Target: Brix domain-containing protein from Candidatus Verstraetearchaeota, sequence MYVLLTTSLRPNPRIRNFCKDLVSTSLIFYYHTRGKMNILSLFSYASSIKANRVWIVYSRHGNPGMINFFNLDRNEKIGAIFIKGVTLKRELSNVYSKSTKNNSIKLFLEDEKLKGLYELIKLAISSEEIFSSENITRIEISKNKEGLAEIKFIDDKTNLLCGPKVIVKGYIKEDKVEFFN

Starting binder, a 71-residue minibinder: MRQEEVDEIIEKFKGKLSEEDMNFLILLLKSPEIGKKIIAIHKYGEPDADEILWYIQQVKNSKELSKLLKQ

Folding the sequences together gives this model.
Amino acid sequence: MYVLLTTSLRPNPRIRNFCKDLVSTSLIFYYHTRGKMNILSLFSYASSIKANRVWIVYSRHGNPGMINFFNLDRNEKIGAIFIKGVTLKRELSNVYSKSTKNNSIKLFLEDEKLKGLYELIKLAISSEEIFSSENITRIEISKNKEGLAEIKFIDDKTNLLCGPKVIVKGYIKEDKVEFFN
Amino acid sequence: MRQEEVDEIIEKFKGKLSEEDMNFLILLLKSPEIGKKIIAIHKYGEPDADEILWYIQQVKNSKELSKLLKQ
């Protein structure tokens, strides 16, 4: 089961580079150019490639500002994260520079106050995690020094960052809108 | 502040949705919980009309609609 990753209409280069970095974290992500597809055409395409999740990355003032998460199995919106900022792979040191071949994702929660965000991300990638001793991308969710959430993607074998760092200032899950700070 | 944000959303989609869909969007924006979500999505994601239409149709088909009708 795949996550289809795409953008809002008319993405800029930084949005495209952010998506490229996300895709490079795991084989579960499949990037497709949004083009002029409306939402129903997008979901139909996602189903045709066996994706059961869709992530749409939105721009705010030239940077990634929001990701909407959709569950195609239930035809519903899971929620969203609101992004304060990102650090692209090319802007990081000690990073796994190539696309991983990792086919399993394991989520780690480092601060219990971030449990709502953790549960949102878990739903956004699938209801099932593949537990393997090999080919694992860790998604670590922690609180940064500013009191915001930080999401990191780490190749388990090398222990190097393998995707962008994402600073999350808030999220939507179910009936709640939460902002940190 | 919230009424100003509601007015911005209404103006953005004016003429882009059917009258029926626009009236339903306005109803949703008045909801304490649903409206807050739509305002946040608009503020941080700037969704286009087809994304908003999809969302309000999901509300029509969900248990959230029964909460709205009980108000």
């Amino acid at each position: 089961m795949y996550v289809l990753l795409t953008t809002s209409l008319r993405p800029n280069p930084r949005i495209r580079n952010f998506c490229k970095d996300l895709v490079s974290t795991s084989l579960i992500f499949y990037y497709h150019t949004r083009g002029k597809m409306n939402i129903l055409s997008l979901f139909s395409y996602a189903s045709s490639i066996k994706a059961n999740r869709v992530w749409i990355v939105y721009s705010r003032h030239g940077n990634p500002g929001m990701i909407n998460f959709f569950n195609l199995d239930r035809n519903e919106k899971i929620g969203a994260i609101f992004i304060k900022g990102v650090t692209l792979k090319r802007e990081l040191s000690n990073v796994y520079s190539k696309s991983t071949k990792n086919n399993s994702i394991k989520l780690f929660l480092e601060d219990e106050k971030l449990k709502g965000l953790y549960e949102l991300i878990k739903l956004a990638i699938s209801s099932e995690e593949i537990f393997s001793s090999e080919n694992i991308t860790r998604i670590e969710i922690s609180k940064n020094k500013e009191g915001l959430a930080e999401i990191k993607f780490i190749d388990d074998k090398t222990n190097l960052l393998c995707g962008p760092k994402v600073i999350v200032k808030g999220y939507i899950k179910e009936d709640k809108v939460e902002f940190f700070n | 502040m919230r009424q100003e944000e509601v007015d911005e959303i209404i103006e953005k989609f004016k003429g882009k949705l059917s009258e029926e869909d626009m009236n339903f969007l306005i109803l949703l924006l008045k909801s304490p919980e649903i409206g807050k979500k739509i305002i946040a999505i608009h503020k941080y994601g700037e969704p286009d009309a087809d994304e908003i239409l999809w969302y309000i149709q999901q509300v029509k088909n969900s248990k959230e609609l029964s909460k709205l009708l009980k108000q």

Every structure and every outcome below was computed by a structure prediction model, and none has been tested at the bench.

## Trial 1: E33H + K37Y + W54N

For the binder in complex with the target, the E33H + K37Y + W54N variant was predicted to be an affinity-reducing change, so the starting design remained the parent. All three sites are helical. In helix 3, the binder's Glu33 sat near the target's Asp175, a pairing of like charges, while Lys37 formed a salt bridge with Asp175, hydrogen-bonded to the backbone of Glu174 and packed against Ile172 and Val177. In helix 4, Trp54 covered the target's Ile39, Phe43 and Phe70, along with Glu76 and Lys77. The mutant's pose was not predicted with confidence, so its new contacts can't be read. Asparagine is small and polar, which probably suits that greasy patch poorly, but the three effects can't be separated.

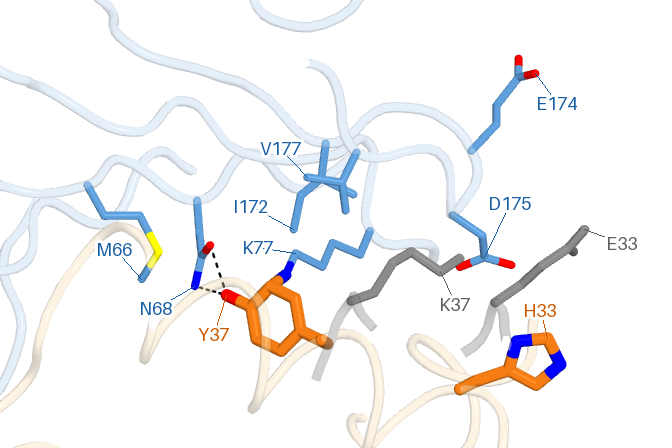
Close-up of K37Y and E33H, with the old side chains in gray, the new ones in orange and target residues including Ile172, Asp175 and Val177 in blue. Only one of the repeated predictions is pictured each time, with dashes for its possible hydrogen bonds; a bond that most other predictions lack is treated as absent in the text.

## Trial 2: Y55L + Q58N + E64H

The Y55L + Q58N + E64H substitution was predicted to reduce affinity for the target, and the parent was kept. In helix 4, the binder's Tyr55 had packed on the target's Lys77, and Gln58 had only grazed Asn75. In helix 5, Glu64 lay near Asp175, again like charge against like. The model did not settle on a reliable pose for the mutant. Losing the aromatic ring at position 55 may have weakened the cover over Lys77, though nothing here isolates that change from the other two.

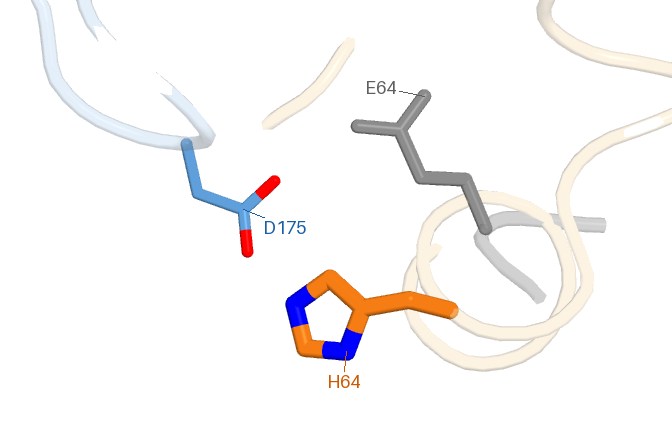
Close-up of E64H, laid onto the earlier design's pose, near the target's Asp175.

## Trial 3: G45W

With G45W, the overall complex was predicted to be more loosely bound, and the parent stood. Gly45 lies in the loop between helices 3 and 4, where it came only lightly near the target's Tyr58 and Met66. Tryptophan put the largest of side chains where there had been none, and its placement was not predicted confidently. A likely reason is that this tight spot has little room for a side chain.

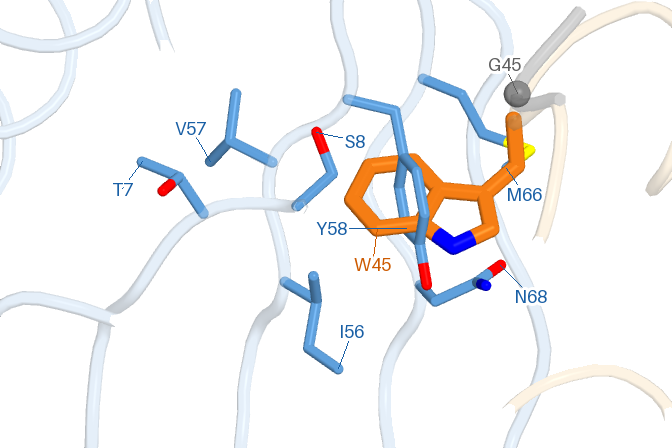
Close-up of G45W, laid onto the earlier design's pose, near the target's Tyr58 and Met66.

## Trial 4: D50Y

D50Y and binding to the target: the predicted direction was downward, and the parent was unchanged. Asp50, in helix 4, had packed on the target's Asn38 and Ile39, and its side chain had hydrogen-bonded to the backbone of Ile39. The mutant's own contacts were too uncertain to describe. Tyrosine is bulkier and lacks aspartate's negative charge, so it probably could not take over that compact polar role.

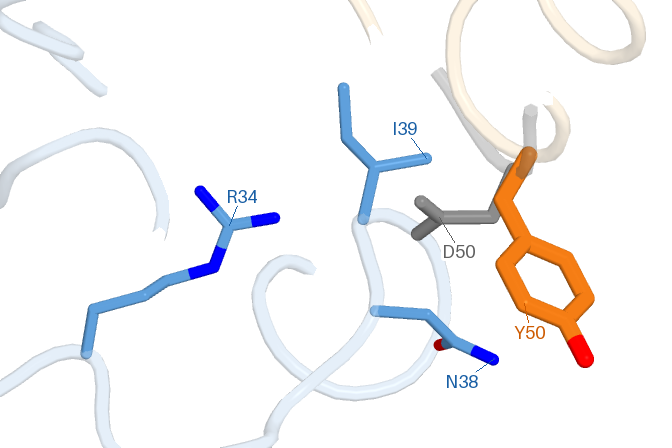
Close-up of D50Y near the target's Arg34, Asn38 and Ile39.

## Trial 5: E33Q

Assessed with E33Q, the binder was predicted to outperform the running best, and the mutant became the new parent. Glu33 had faced the target's Asp175, negative against negative. Glutamine is nearly the same size but neutral, and it made no steady contact with the target. The gain therefore seems to come from removing a repulsion and not from adding a new interaction.

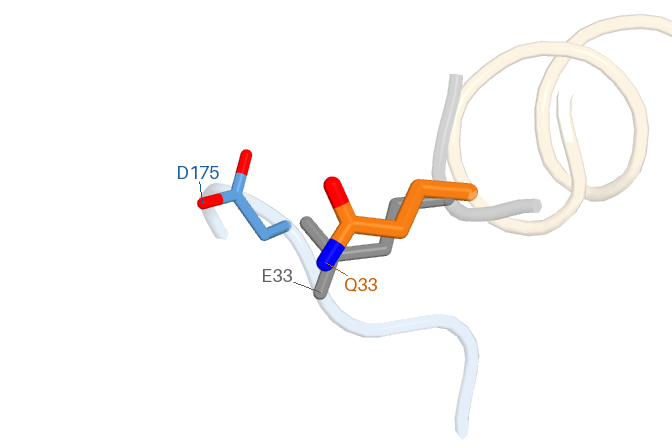
Close-up of E33Q near the target's Asp175.

## Trial 6: G45D

Once G45D was introduced, the binder was predicted to become a much weaker one, and the Gln33 parent was retained. The loop glycine had lightly touched the target's Tyr58, Ser59 and Met66. No trustworthy pose emerged for the aspartate. As with tryptophan at this position, the simplest inference is that a side chain of any kind is unwelcome here.

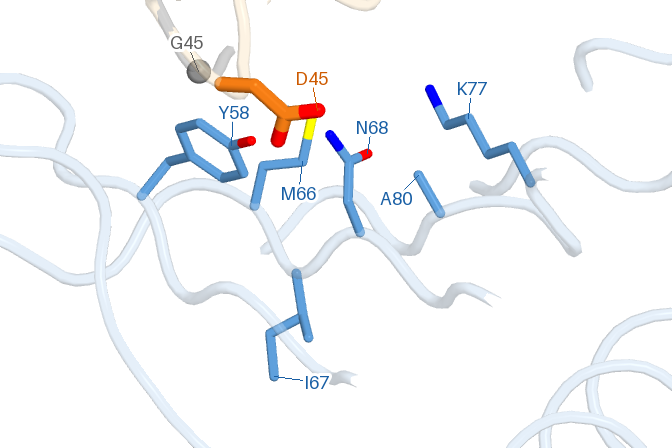
Close-up of G45D, laid onto the earlier design's pose, near the target's Tyr58 and Met66.

## Trial 7: W54F

For the binder in complex with the target, the W54F variant was predicted to be an affinity-reducing change, and the parent was kept. This time the pose was readable. Phe54 still packed on the target's Ile39, Phe43 and Phe70, but it gave up Trp54's contacts with Glu76 and Lys77. Nearby, the binder's Gln58 picked up packing on Glu76, while Ile41 lost its contact with Met66. The smaller ring probably covered too little of the surface in this parent.

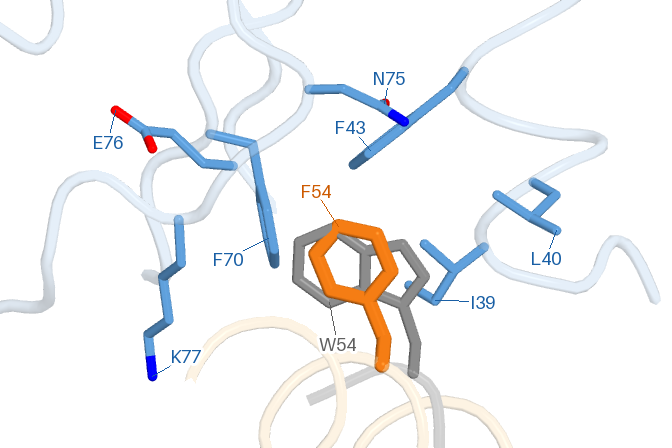
Close-up of W54F near the target's Ile39, Phe43, Phe70, Glu76 and Lys77.

## Trial 8: K43L

The K43L substitution was predicted to reduce affinity for the target, so it was not carried forward. Lys43, near the end of helix 3, had hydrogen-bonded to the target's Arg60 through its own backbone, and Leu43 kept that bond, as a backbone interaction can. The visible loss lay elsewhere: the binder's Asp50 no longer packed on Ile39 or hydrogen-bonded to its backbone. That may account for the result, though why a change at position 43 should disturb Asp50 isn't clear from the contacts.

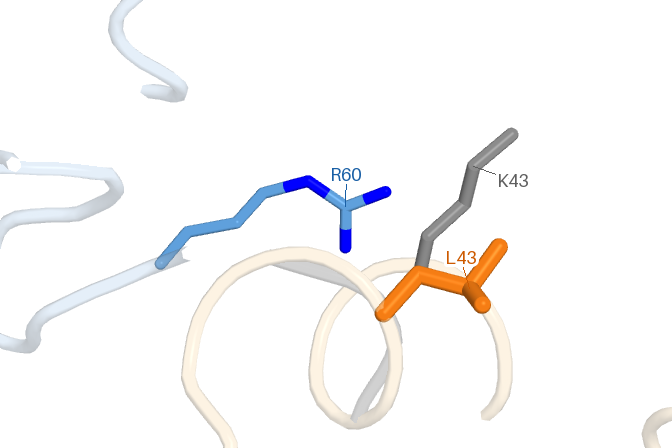
Close-up of K43L near the target's Arg60.

## Trial 9: E19K + K43L

With E19K + K43L, the overall complex was again predicted to be more loosely bound, and the parent stayed as it was. Glu19, in helix 2, had made no steady contact with the target, and Lys43 had its backbone hydrogen bond to Arg60. The mutant's pose was uncertain, so the contacts don't explain the result. It does show that adding E19K to K43L did not bring the binder up to the parent's level.

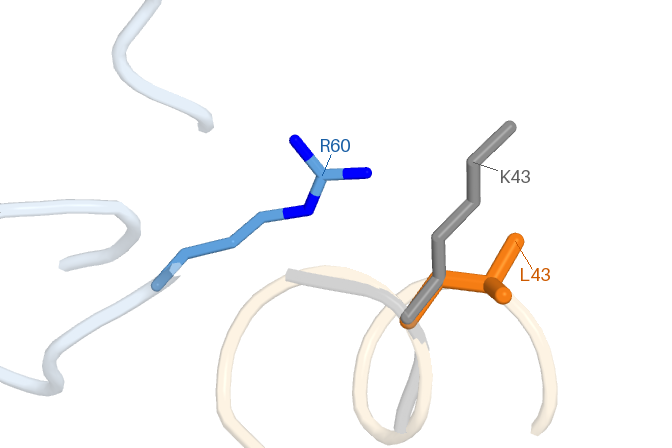
Close-up of K43L, from the E19K + K43L mutant, near the target's Arg60.

## Trial 10: K37R + Y44R + E64D

K37R + Y44R + E64D and binding to the target: the predicted direction was steeply downward, and the parent was kept. K37R and E64D both preserved charge, at sites near the target's Asp175. Y44R was the more drastic change, since Tyr44 in helix 3 had packed on the target's Arg60, Phe82, Lys169 and Phe179. The new pose could not be trusted. An arginine at position 44 would bring positive charge toward Arg60 and Lys169, a plausible but unisolated cause.

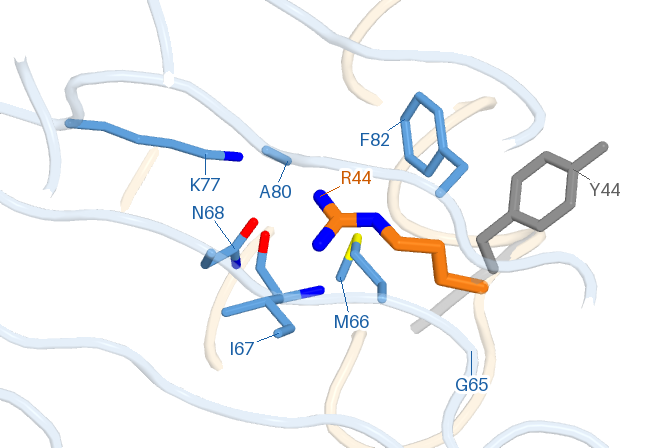
Close-up of Y44R, laid onto the earlier design's pose, near target residues including Met66, Lys77 and Phe82.

## Trial 11: D50Y

Assessed with D50Y, now in the Gln33 parent, the binder was predicted to fall far short of the running best, which remained in place. Asp50 had the same role as before, packing on the target's Asn38 and Ile39 and hydrogen-bonding to the backbone of Ile39. Again the tyrosine had no dependable pose. The repeated failure in a second parent supports the same inference: a bulky, uncharged ring is a poor replacement for aspartate here.

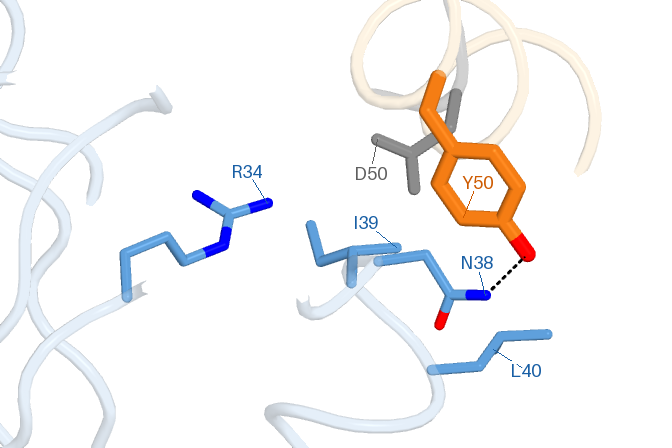
Close-up of D50Y near the target's Arg34, Asn38 and Ile39.

## Trial 12: E46M + D48K + E51Q

Once E46M + D48K + E51Q was introduced, the binder was predicted to become a far weaker one, and the parent was unchanged. In the loop, Glu46 had made no steady contact and Asp48 had only brushed the target's Leu9 and Arg34. In helix 4, Glu51 had packed on Ile39 and Tyr58 and hydrogen-bonded to Tyr58. The model offered no reliable pose. Together the substitutions stripped negative charge from the side of the binder near Arg34, which probably hurt, but no single one can be blamed.

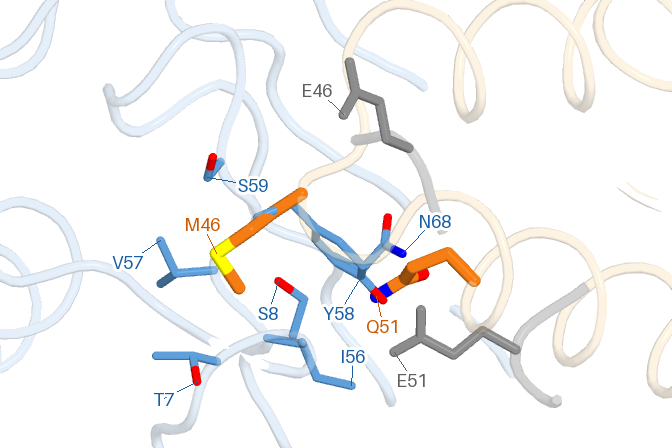
Close-up of E51Q and E46M, laid onto the earlier design's pose, near target residues including Tyr58 and Ser59.

## Trial 13: L27K + I41M + K43L

For the binder in complex with the target, the L27K + I41M + K43L variant was predicted to be an affinity-enhancing change, and it became the new parent. Position 27, in helix 2, made no steady contact before or after. Met41 kept Ile41's packing on the target's Met66 and Ile172, and Leu43 kept the backbone hydrogen bond to Arg60. Asp50 gained a salt bridge with Arg34 but lost its packing on Ile39. Tyr55 also came away from Lys77, and Lys67 lost its salt bridge with Asp175. These mixed contacts don't explain the gain. K43L had fallen short alone, so the benefit belongs to the combination.

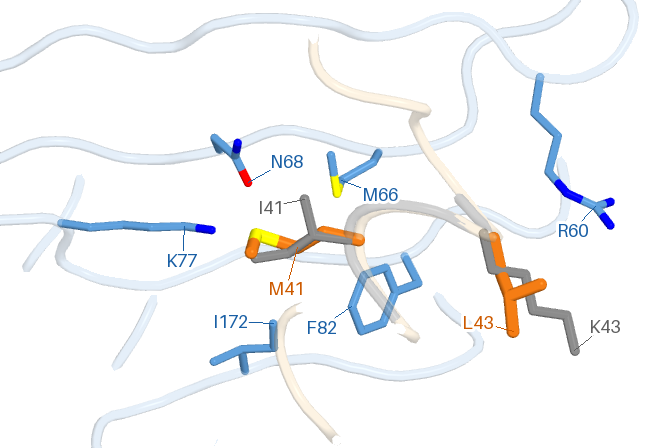
Close-up of I41M and K43L near target residues including Arg60, Met66 and Ile172.

## Trial 14: E51R

The E51R substitution was predicted to reduce affinity for the target sharply, and the parent was kept. Glu51 had been packing on the target's Tyr58 and hydrogen-bonding to it. Arginine reversed the charge, and its pose was not predicted with confidence. Because the target's Arg34 is close by, a second positive charge was probably repelled.

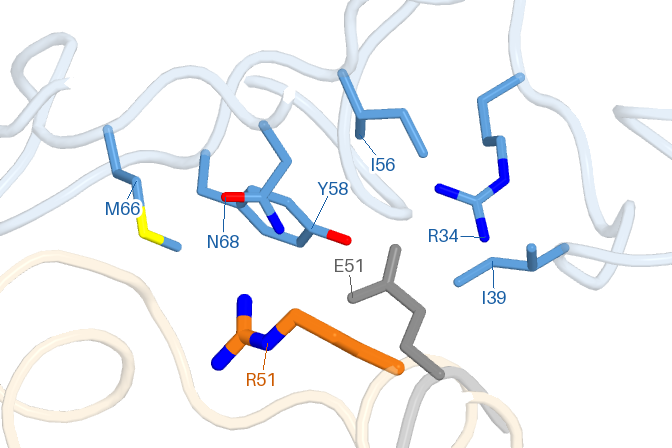
Close-up of E51R near the target's Arg34, Ile39 and Tyr58.

## Trial 15: K37V

With K37V, the overall complex was predicted to be much more tightly bound, and the mutant became the new parent. In the preceding parent, Lys37 had packed only on the target's Ile172. Val37 packed on Ile172, Asp175 and Val177. Its neighbor Gln33 now packed on Asp175 and Lys176, and its side chain hydrogen-bonded to the backbone of Asp175. Asp50 lost its salt bridge with Arg34. A small hydrophobic side chain probably fits better against Ile172 and Val177 than a long charged one.

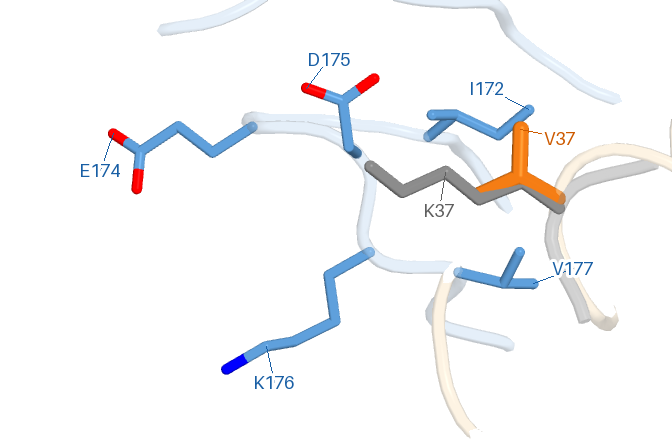
Close-up of K37V near the target's Ile172, Asp175, Lys176 and Val177.

## Trial 16: G45A

G45A and binding to the target: the predicted direction was strongly downward, and the Val37 parent was retained. Ala45 packed on the target's Tyr58, and Tyr44 gained contact with Met66. In exchange, Met41 lost Met66, Pro47 lost Tyr58 and Asp48 lost Leu9. Even one methyl group seems to have been enough to disturb the loop's neighbors.

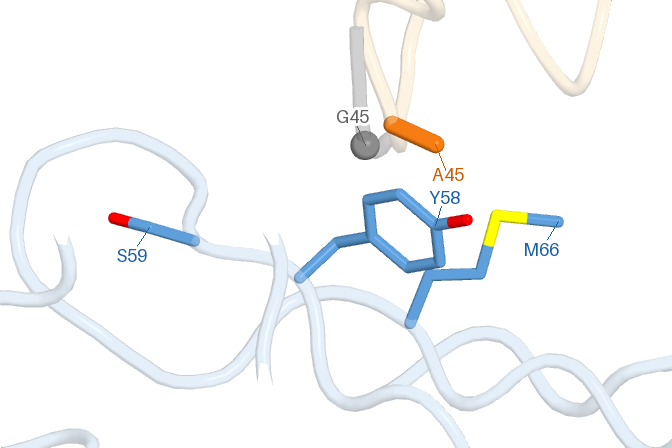
Close-up of G45A near the target's Tyr58, Ser59 and Met66.

## Trial 17: D48A + W54F

Assessed with D48A + W54F, the binder was predicted to outperform the running best, and the mutant replaced it. Ala48 only skimmed the target's Leu9, where Asp48 had packed. Phe54 held on to Ile39, Phe43, Phe70, Asn75 and Glu76, losing only Lys77. Elsewhere, Val37 gained packing on Lys176, Pro47 packed on Met66, and Tyr44 hydrogen-bonded to Lys169. W54F had lowered the prediction in an earlier parent, so the gain may depend on D48A, on the changed background or on both.

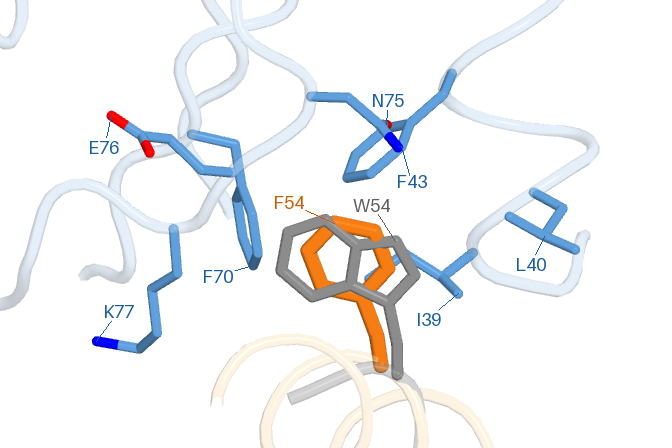
Close-up of W54F near the target's Ile39, Phe43, Phe70, Glu76 and Lys77.

## The final design

The last mutant was the best of the run, predicted to bind far better than the starting design. It carries L27K, E33Q, K37V, I41M, K43L, D48A and W54F.

Final binder: MRQEEVDEIIEKFKGKLSEEDMNFLIKLLKSPQIGKVIIAMHLYGEPAADEILFYIQQVKNSKELSKLLKQ

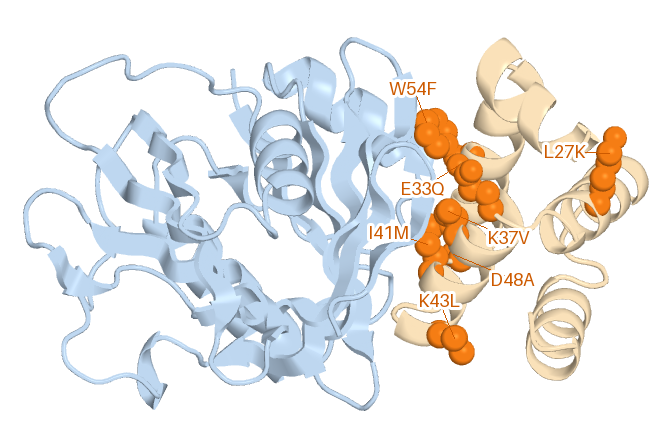
The whole final complex, with the target in pale blue, the binder in pale orange and the side chains that differ from the start as orange spheres.

## What this target wants from a binder

The predictions favor a helix 3 that meets the target's Ile172 to Val177 stretch with little charge. Position 33 did better neutral than negative beside Asp175, and position 37 did best as a small hydrophobic. Tyrosine and arginine at 37 appeared only in losing combinations, so they were never judged alone. Further along, a hydrophobic residue at 41 can reach Met66 and Ile172, and Tyr44 packs among Phe82, Lys169 and Phe179. Replacing Tyr44 with arginine was tried only alongside other changes, so its importance is likely but unproven.

Position 45 should stay glycine: tryptophan, aspartate and alanine each lowered the prediction on their own.

Helix 4 needs acidic residues at its start. Asp50 serves the backbone of Ile39, and tyrosine failed there twice. Glu51 engages Tyr58 and Arg34, and arginine there was strongly disfavored. Position 54 needs a large aromatic over Ile39, Phe43 and Phe70. Whether tryptophan or phenylalanine is preferred seems to depend on the surrounding sequence, as does leucine at 43.

The things to avoid are negative charge at 33, positive charge near Arg34, and any side chain at 45.